Scientist: The target is a DUF4296 domain-containing protein from unclassified Bacteroidota, possibly just one domain of it. Its site is largely helical, mixing hydrophobic and acidic side chains. The binder is an antibody Fv, numbered sequentially along each chain.

Target sequence: MKDKLKYIIFSILICCLFACSQNKDNLKKKQSPYILNRDSMINILVDIHLAEAYISYMQNKTANIKSTTKATYDSLLKRHNITIEILDSNLYYYASKPKELENMYQEVIMKITQK

Starting design: VH: QVQLQESGPGLVKPSETLSLTCTVSGGSIELDVNAWGWIRQPPGKGLEWIGSIYQDGSTDYNPSLKSRVTISVDTSKNQFSLKMNSMTAADTAVYYCARRRNLRLLLTKRIFFSLVPYWGQGTLVTVSS VL: QSALTQPPSVSGAPGQRVAISCTGSSALIRGFPFKHWYQQLPRTAPKLLIYGNERDSSGVPDRFSGSQSGTSASLVITGLQPEDEADYFCQSPGRESNQVVFGTGTKVTVL

In silico complex, binder last:
């Protein structure tokens, strides 16, 4: 009887500590997204366009284009040390600045043609 | 700064083919990974997207116009062109060429850049006997 | 094909607030949260005014703002000025993401 109650109380305490830790982590994860600097974003855009050209080339040459697409993007995200959520947020941020975005694309195009 | 200029006839007879050219300066069609488009506006009315072309010659057309529209590119002249067959009085409009900034990620299908940031001055095309 | 519906006209006196609605069917937009706004002054080409709910800070006055909720978007002009008299168009991708769909257009009149 008392040993069961001790386990129950211990389990509740562990769950509370785990829940509080998760809540703090979730609250920290809701902070504003990181804004990548211009040069980092240019390099990411270059890699997006190269990746999508590769996927388009492979579309008629593989039975598993969904797996190829996912693997290609996973590699891109890992190389740039970003998540898809960070990428999405930065794409929205830079898209809101149409003059700066156009200037960035001059460099994107130049870098694509050099690779 | 990218600049676009339409050229072509201002008058077309009914049933004939419209032919317009857009000359691009301050940018390169061959090197740009975006789309180049045609948009029209009947006098006193709204805007209608006609179609777009990429540097590799691939095209997207408005489904309602697709049967009579052809868009082509000449990267050596830094130009792209519109042909529209079987013109009628309903096709009288100002015709604009434009540059699109369009990005849709293949992984997520999310669209981030679906803009028409640069427009030509427009050219009036009248369809009249 | 679906259209983006706008009121044909709105009017206001100088200094007043006007709002322009833009409503589309859910079939027009798949995963793109923003509608864009263009200003067309008389006898000129349209000019990109607002991307989604952000203005081009280098060339667009603070009195212009955009917002979105669901399938609707709104352009708001506060402190209306005589030079704001123009046609305004919203724009989104179509059912396919490579398509361009414009709103029906709204004439703003300054009284």
């Amino acid at each position: 009887m008392k040993d069961k109650l001790k386990y129950i109380i211990f389990s509740i305490l562990i769950c509370c500590l785990f829940a509080c830790s998760q809540n703090k982590d979730n609250l920290k994860k809701k902070q504003s997204p990181y804004i990548l600097n211009r040069d980092s974003m240019i390099n990411i855009l270059v890699d997006i366009h190269l990746a999508e050209a590769y996927i388009s080339y492979m579309q008629n040459k593989t039975a598993n284009i969904k797996s190829t697409t996912k693997a290609t993007y996973d590699s891109l995200l890992k190389r740039h040390n970003i998540t898809i959520e960070i990428l999405d947020s930065n794409l929205y941020y830079y898209a809101s600045k149409p003059k700066e975005l156009e200037n960035m694309y001059q460099e994107v195009i130049m870098k694509i043609t050099q690779k | 700064q990218v600049q676009l200029q339409e050229s072509g006839p201002g008058l077309v007879k009914p049933s004939e083919t419209l032919s317009l050219t857009c000359t691009v300066s301050g940018g390169s069609i061959e090197l740009d990974v975006n789309a180049w488009g045609w948009i029209r506006q009947p006098p006193g009315k709204g805007l209608e997207w006609i179609g777009s072309i990429y540097q590799d010659g691939s095209t997207d057309y408005n489904p309602s116009l697709k049967s009579r529209v052809t868009i082509s590119v000449d990267t050596s002249k830094n130009q792209f062109s519109l042909k529209m067959n079987s013109m009628t009085a309903a096709d009288t409009a100002v015709y604009y060429c434009a540059r699109r900034r369009n990005l849709r990620l293949l992984l997520t299908k999310r669209i981030f850049f679906s803009l028409v940031p640069y427009w030509g001055q427009g050219t009036l095309v009248t369809v009249s006997s | 094909q679906s259209a983006l519906t706008q009121p044909p006209s709105v009017s206001g006196a100088p200094g007043q607030r006007v709002a322009i609605s833009c409503t589309g069917s859910s079939a027009l937009i798949r995963g793109f949260p923003f509608k864009h706004w263009y200003q067309q002054l008389p006898r000129t080409a349209p000019k990109l005014l607002i991307y989604g709910n952000e203005r081009d800070s280098s060339g667009v006055p603070d009195r212009f703002s955009g917002s979105q909720s669901g399938t609707s978007a709104s352009l708001v002009i506060t402190g209306l000025q005589p030079e704001d008299e123009a046609d305004y168009f919203c724009q989104s991708p179509g059912r396919e993401s490579n398509q361009v769909v414009f709103g029906t257009g709204t004439k703003v009149t300054v009284l």

How do they meet?

Colleague: All structures and binding effects here are computed, not measured, and may be mistaken. Heavy-chain CDR-H3 makes most of the contact, laying leucines and phenylalanines against target residues such as Tyr73, Leu91 and Tyr105, and pairing arginines with target Asp88 and Glu102. The light chain touches the stretch from target Tyr92 to Pro98.

Scientist: Does heavy-chain p.Ser58Arg make this a better or a worse binder in the predictions?

Colleague: A better one. The CDR-H2 serine has no consistent target contact, whereas arginine packs against target Ser56 and hydrogen-bonds to it. Its length probably bridges a gap that serine cannot. This candidate becomes the best design so far.

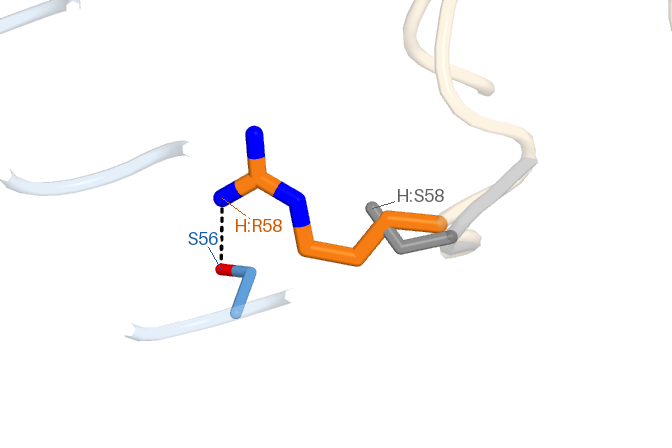
Heavy-chain p.Ser58Arg near target Ser56, with the old binder overlaid on the new pose, the old side chain gray, the new one orange and target residues blue. Each close-up shows one of several predicted models, with close polar atoms joined by dashes; some don't hold up in repeat predictions, and the text doesn't count them.

Scientist: Is heavy-chain p.Asp56Glu with light-chain p.Phe34Asn predicted to strengthen the hold on the target?

Colleague: No, it stays roughly where it was. The longer glutamate in CDR-H2 only grazes target Ala53 and Ser56, while CDR-L1 position 34 has no steady contact before or after in this comparison. Light-chain Phe32 picks up target Tyr92. Neither swap is kept.

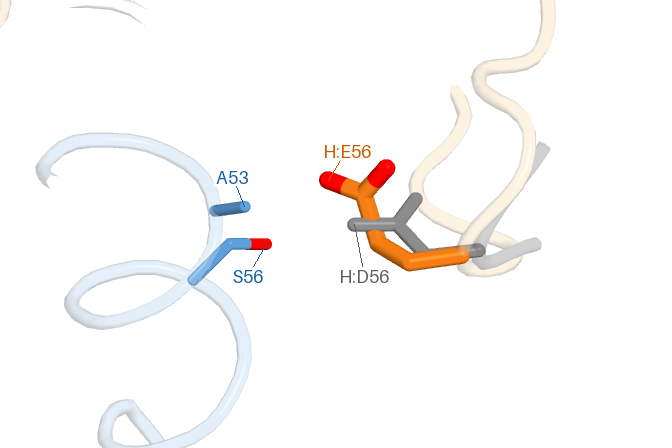
Heavy-chain p.Asp56Glu beside target Ala53 and Ser56.

Scientist: With heavy-chain p.Leu106Arg, would you expect a stronger or weaker binder?

Colleague: Neither; it is predicted to be comparable. This CDR-H3 residue keeps its backbone hydrogen bond to target Glu52 and its packing on Glu52 and Ile55. Arginine adds a salt bridge to Glu52, a hydrogen bond to Gln59 and contact with Ser56. However, the backbone bond to target Tyr73 goes, and heavy-chain Phe112 leaves target Tyr92. Gains and losses may cancel, and leucine stays.

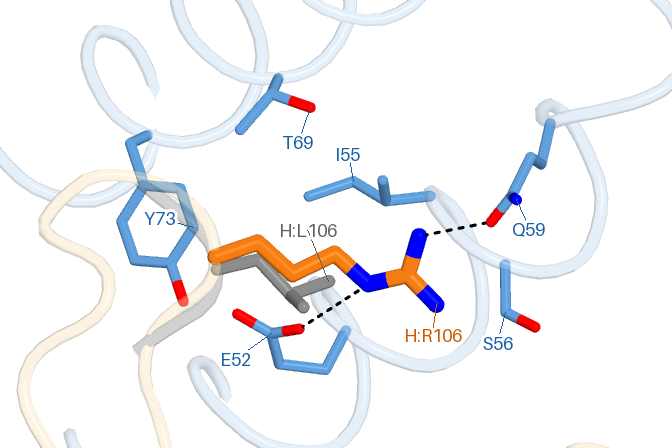
Heavy-chain p.Leu106Arg among target Glu52, Ile55, Ser56, Gln59, Thr69 and Tyr73.

Scientist: Would heavy-chain p.Arg104Leu make the modelled complex more or less stable?

Colleague: Much less stable, so it is dropped. The CDR-H3 arginine only brushes target Glu52, yet with leucine the binder has no reliable placement. The contacts don't explain this. Arginine might support the loop's shape or complement the site's negative charge.

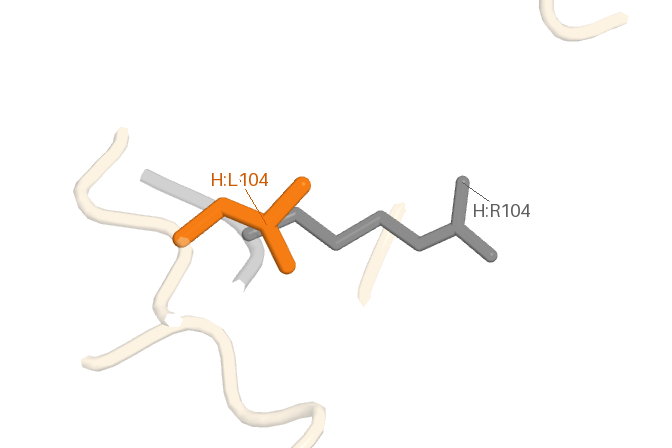
Heavy-chain p.Arg104Leu, with no target residue near enough to be drawn.

Scientist: Could you assess the prediction for heavy-chain p.Phe112Tyr: better or worse?

Colleague: Better. Tyrosine preserves this CDR-H3 ring's packing on target Asp88, Leu91 and Tyr92 and adds a hydrogen bond to Asp88. Heavy-chain Phe113 gains target Leu91, while heavy-chain Leu105 and Leu107 lose target Ile48 and Lys70, respectively. A hydroxyl beside a carboxylate is the likely benefit. The swap joins heavy-chain Arg58 in the best design so far.

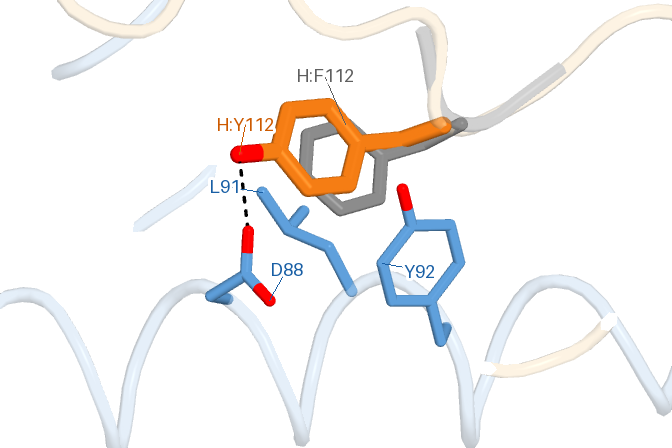
Heavy-chain p.Phe112Tyr against target Asp88, Leu91 and Tyr92.

Scientist: Does heavy-chain p.Leu106Trp tighten the predicted binding?

Colleague: No, it is about unchanged. Tryptophan retains leucine's contacts with target Glu52 and Ile55, reaches Gln59 and Ile65, and hydrogen-bonds to Ser56. Meanwhile heavy-chain Leu105 trades target Leu91 for Glu52, and the light chain loses contacts with target Ser96 and Pro98. The position seems to accept bulk without rewarding it, and the swap is left out.

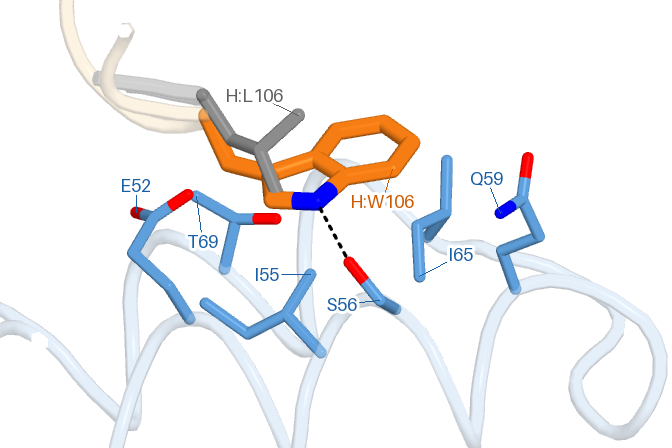
Heavy-chain p.Leu106Trp with target Glu52, Ile55, Ser56, Gln59, Ile65 and Thr69.

Scientist: If heavy-chain p.Tyr118Phe and light-chain p.Glu54Arg go in together, is the predicted binding stronger or weaker?

Colleague: Much as before. CDR-H3 position 118 packs on target Glu102 with or without its hydroxyl. In CDR-L2, arginine rests on target Ser96, which glutamate only skims, but forms no salt bridge. Neither swap is carried forward.

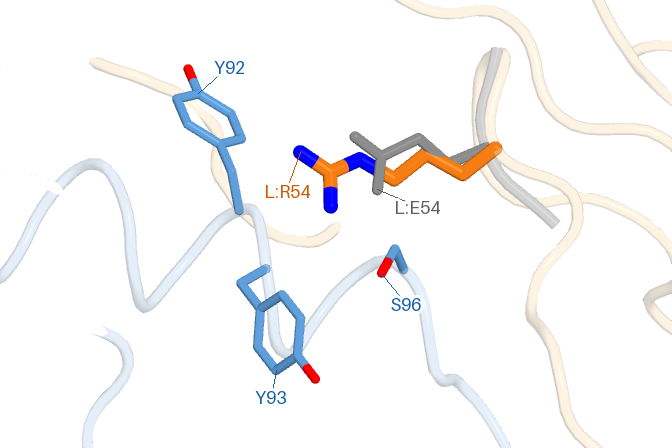
Light-chain p.Glu54Arg near target Tyr92, Tyr93 and Ser96, with the old binder overlaid on the new pose.

Scientist: Is the complex expected to be more or less stable with heavy-chain p.Leu105Phe?

Colleague: Far less stable. The CDR-H3 leucine packs on target Leu91; phenylalanine also meets Leu45, Ile48, His49 and Glu52, but the pose shifts. Light-chain Tyr51 gains target Lys99 and Glu102, while heavy-chain Arg99 loses its salt bridge to Glu102, and heavy-chain Leu107 and Phe113 lose target Thr69 and Leu91, respectively. The ring may be too bulky to fit without displacing the binder, so leucine remains.

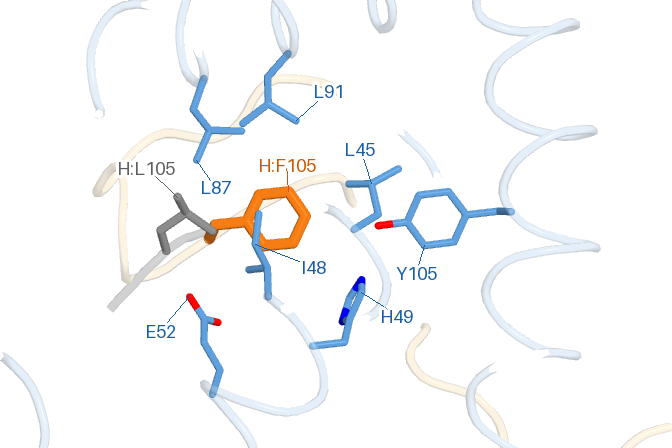
Heavy-chain p.Leu105Phe among target Leu45, Ile48, His49, Glu52, Leu87, Leu91 and Tyr105.

Scientist: Does heavy-chain p.Leu107Ile give a better or worse predicted binder?

Colleague: Neither. Isoleucine keeps this CDR-H3 position on target Thr69 and Tyr73 but loses Ile84. Heavy-chain Leu105 regains target Ile48, and the light chain gives up contacts with target Tyr92 and Pro98. Either aliphatic shape apparently suits this patch, and the best design so far stands.

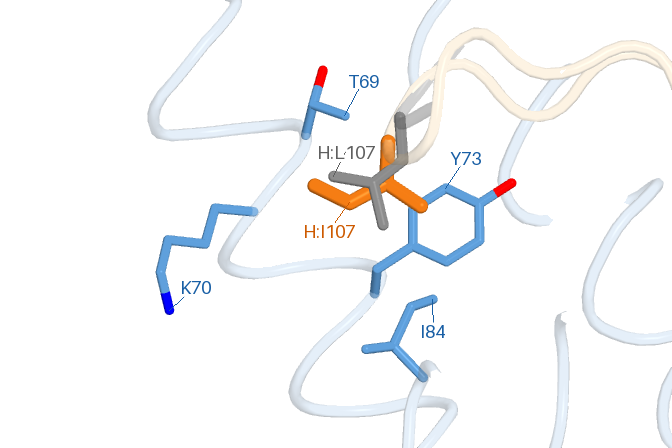
Heavy-chain p.Leu107Ile beside target Thr69, Lys70, Tyr73 and Ile84.

Scientist: Does heavy-chain p.Arg104Gln/p.Tyr112Asn strengthen the modelled grip?

Colleague: No, it weakens greatly, and no dependable pose emerges. The pair removes the arginine near target Glu52 and the ring that covers target Asp88, Leu91 and Tyr92. Either loss could matter, and this candidate cannot separate them. Both swaps are discarded.

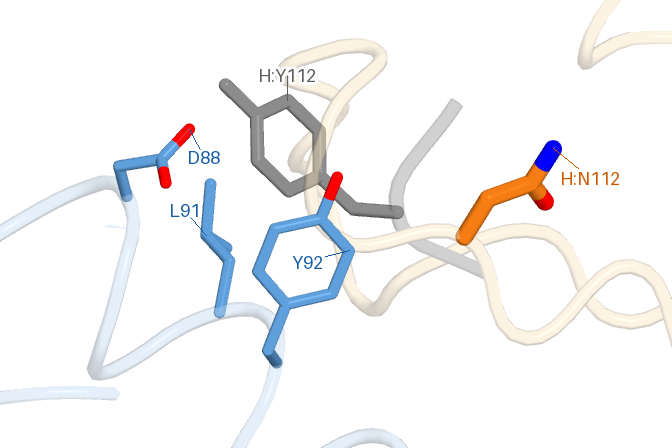
Heavy-chain p.Tyr112Asn overlaid on the earlier design's pose, near target Asp88, Leu91 and Tyr92.

Scientist: Would you predict a stronger or weaker binder from heavy-chain p.Arg110Leu?

Colleague: Much weaker. The CDR-H3 arginine lies against target Asp88 and forms a salt bridge with it. Leucine cannot pair with that charge, and the binder's position becomes uncertain. The salt bridge probably anchors this part of the loop, and arginine is retained.

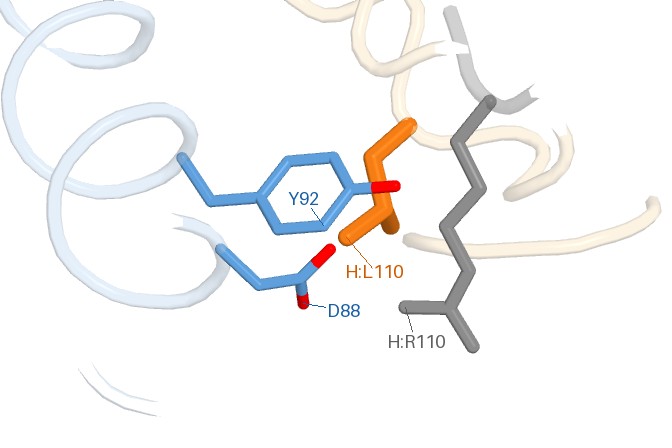
Heavy-chain p.Arg110Leu overlaid on the earlier design's pose, near target Asp88 and Tyr92.

Scientist: What does heavy-chain p.Arg101Gly do to the predicted stability of the complex?

Colleague: It lowers it sharply. This CDR-H3 arginine forms a salt bridge with target Glu102 and packs on Tyr105, and glycine does neither. Heavy-chain Phe113 also loses target Leu91, and light-chain Phe34 loses target Tyr92. Glycine removes bulk and charge together and may loosen the loop, so the cause is open. It is not kept.

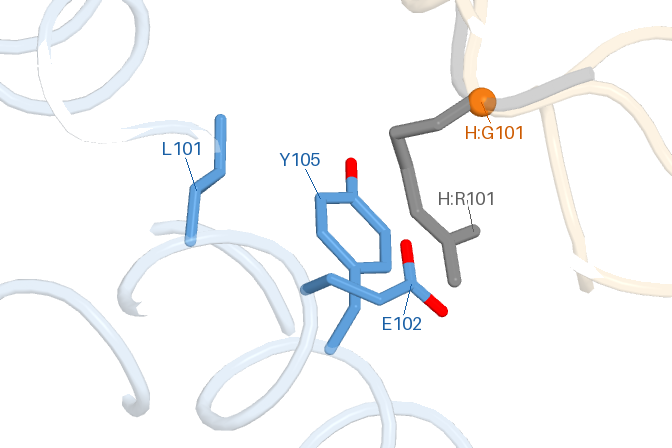
Heavy-chain p.Arg101Gly facing target Leu101, Glu102 and Tyr105.

Scientist: Is the binder modelled as better or worse with light-chain p.Phe34Tyr?

Colleague: It stays comparable. Phenylalanine packs on target Tyr92 here, whereas tyrosine only grazes Tyr92 and Ser96, with no hydrogen bond. Heavy-chain Leu105 gains target Ile48, while contacts with target Leu91, Pro98 and Glu102 lapse elsewhere. This looks like a tolerant edge of the interface, and phenylalanine stays.

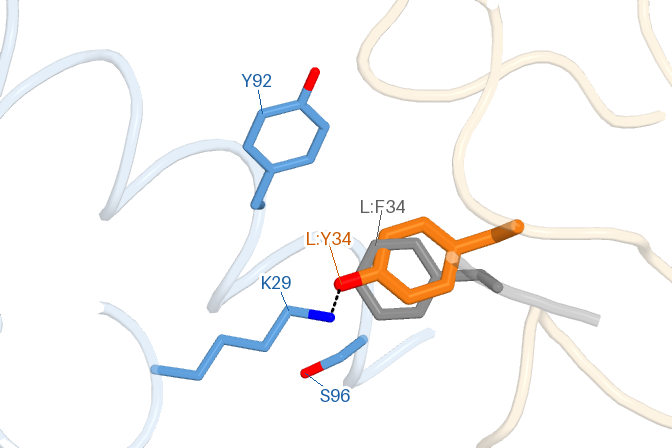
Light-chain p.Phe34Tyr near target Lys29, Tyr92 and Ser96.

Scientist: Is heavy-chain p.Leu103Arg expected to strengthen binding?

Colleague: No, predicted binding gets far weaker. The CDR-H3 leucine sits lightly among target Leu45, Ile48, His49, Leu91 and Tyr105, and with arginine no convincing pose is found. Burying a long, charged side chain in these mostly hydrophobic surroundings is probably costly. The swap is dropped.

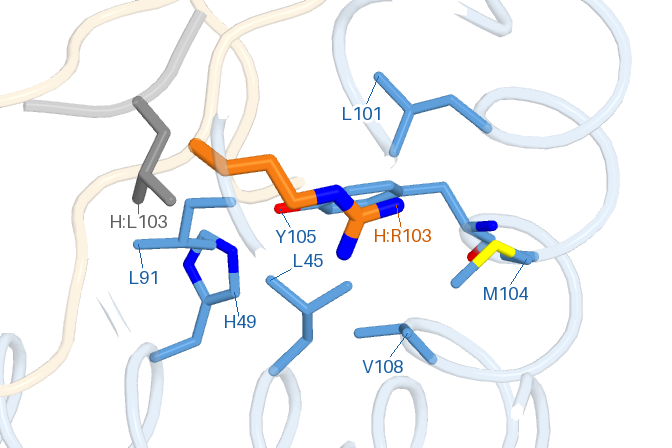
Heavy-chain p.Leu103Arg overlaid on the earlier design's pose, among target Leu45, His49, Leu91, Leu101, Met104, Tyr105 and Val108.

Scientist: With heavy-chain p.Pro117Phe, does the binder come out stronger or weaker?

Colleague: Much weaker in the prediction. Proline packs on target Glu102 near the base of CDR-H3, and the phenylalanine version has no trustworthy placement. Proline may fix the loop's backbone, or the larger ring may crowd the interface. Proline remains.

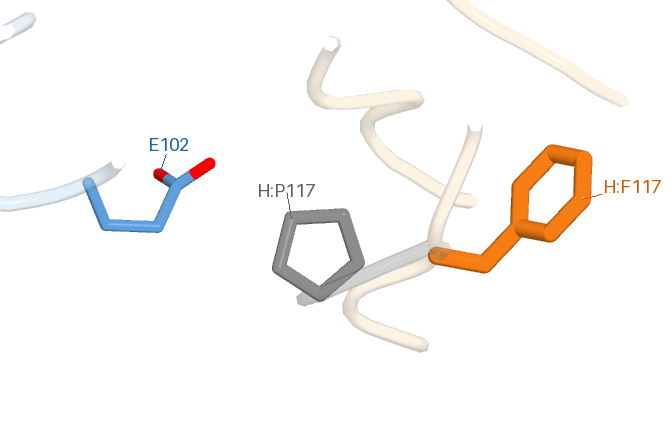
Heavy-chain p.Pro117Phe overlaid on the earlier design's pose, beside target Glu102.

Scientist: Would heavy-chain p.Arg101Phe/p.Leu106Arg make the computed complex more or less stable?

Colleague: More stable. Phenylalanine gives up the salt bridge but packs on target Leu101, Glu102 and Tyr105. Heavy-chain Arg106 simply keeps leucine's contacts with target Glu52 and Ile55. Elsewhere, heavy-chain Arg99 loses its salt bridge to Glu102, and heavy-chain Leu107 and Phe113 lose target Thr69 and Leu91, respectively.

Since p.Leu106Arg alone changes little in an earlier design, the ring is a plausible contributor, though it is never tested alone. Taken with the glycine result, this suggests heavy-chain position 101 needs packing more than charge. Both swaps enter the best design so far.

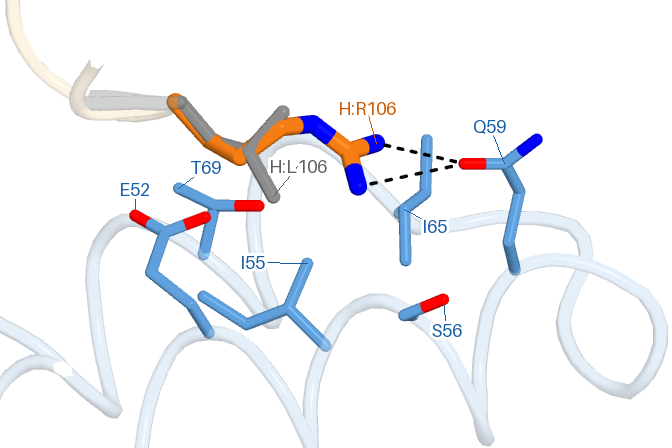
Heavy-chain p.Leu106Arg with target Glu52, Ile55, Ser56, Gln59, Ile65 and Thr69.

Scientist: Does heavy-chain p.Asp32Ser/p.Phe113Leu make for a better or worse binder in the predictions?

Colleague: A worse one. In CDR-H1, serine loses aspartate's faint contact with target Ile109. In CDR-H3, leucine keeps target Leu101 but misses Ala95 and Tyr105, which phenylalanine covers. Heavy-chain Leu103 also loses target Leu91. Reduced hydrophobic packing is a likely cause, though the swaps aren't separated. Neither is kept.

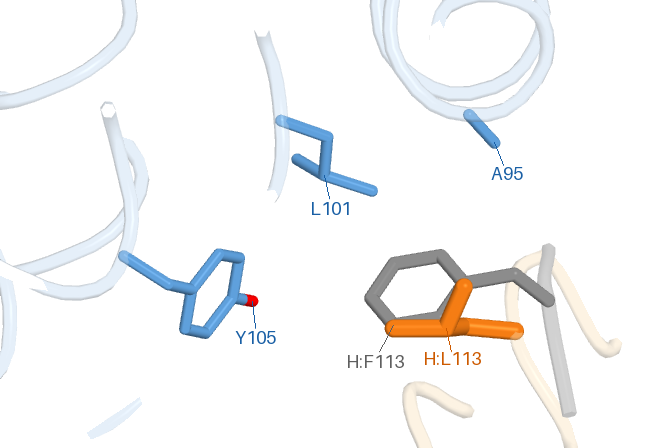
Heavy-chain p.Phe113Leu against target Ala95, Leu101 and Tyr105.

Scientist: Which design is best overall?

Colleague: The one with heavy-chain p.Ser58Arg/p.Arg101Phe/p.Leu106Arg/p.Phe112Tyr and an unchanged light chain. It is predicted to bind far better than the start, with a confidently modelled interface, although heavy-chain Arg58 no longer shows a steady contact with target Ser56.

Final design: VH: QVQLQESGPGLVKPSETLSLTCTVSGGSIELDVNAWGWIRQPPGKGLEWIGSIYQDGRTDYNPSLKSRVTISVDTSKNQFSLKMNSMTAADTAVYYCARRFNLRLRLTKRIYFSLVPYWGQGTLVTVSS VL: QSALTQPPSVSGAPGQRVAISCTGSSALIRGFPFKHWYQQLPRTAPKLLIYGNERDSSGVPDRFSGSQSGTSASLVITGLQPEDEADYFCQSPGRESNQVVFGTGTKVTVL

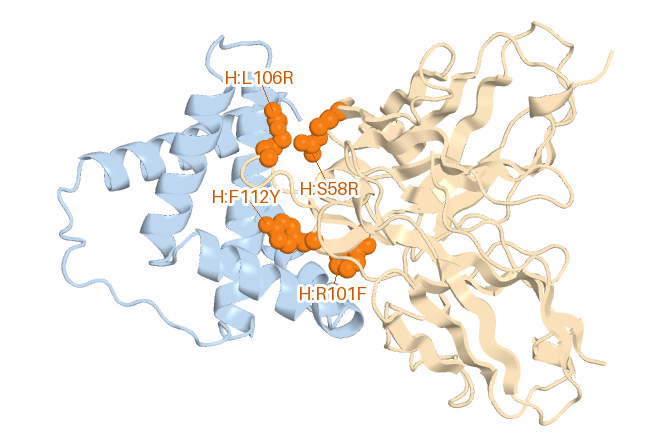
The whole final complex, with the target pale blue, the binder pale orange and side chains that differ from the start as orange spheres.

Scientist: So what does this target want from a binder?

Colleague: The predictions favor a heavy-chain CDR-H3 that fits the hydrophobic surface around target Leu91, Leu101 and Tyr105, with leucines at 103 and 105, phenylalanine at 113 and a substantial side chain, such as phenylalanine, at 101. At target Asp88, they favor a salt bridge from heavy-chain Arg110 and a hydrogen bond from heavy-chain Tyr112. They also support arginine at heavy-chain 58, and keeping heavy-chain Arg104 and Pro117 despite their modest contacts.

There is latitude at heavy-chain 106, where leucine, arginine and tryptophan all keep the backbone bond to target Glu52, and at heavy-chain 107, which takes leucine or isoleucine against target Tyr73. In the heavy chain, the predictions argue against glycine at 101, arginine at 103, phenylalanine at 105 or 117, and removing the charge at 104 or 110. Extra contacts at one residue appear to help only when the rest of the binder stays seated.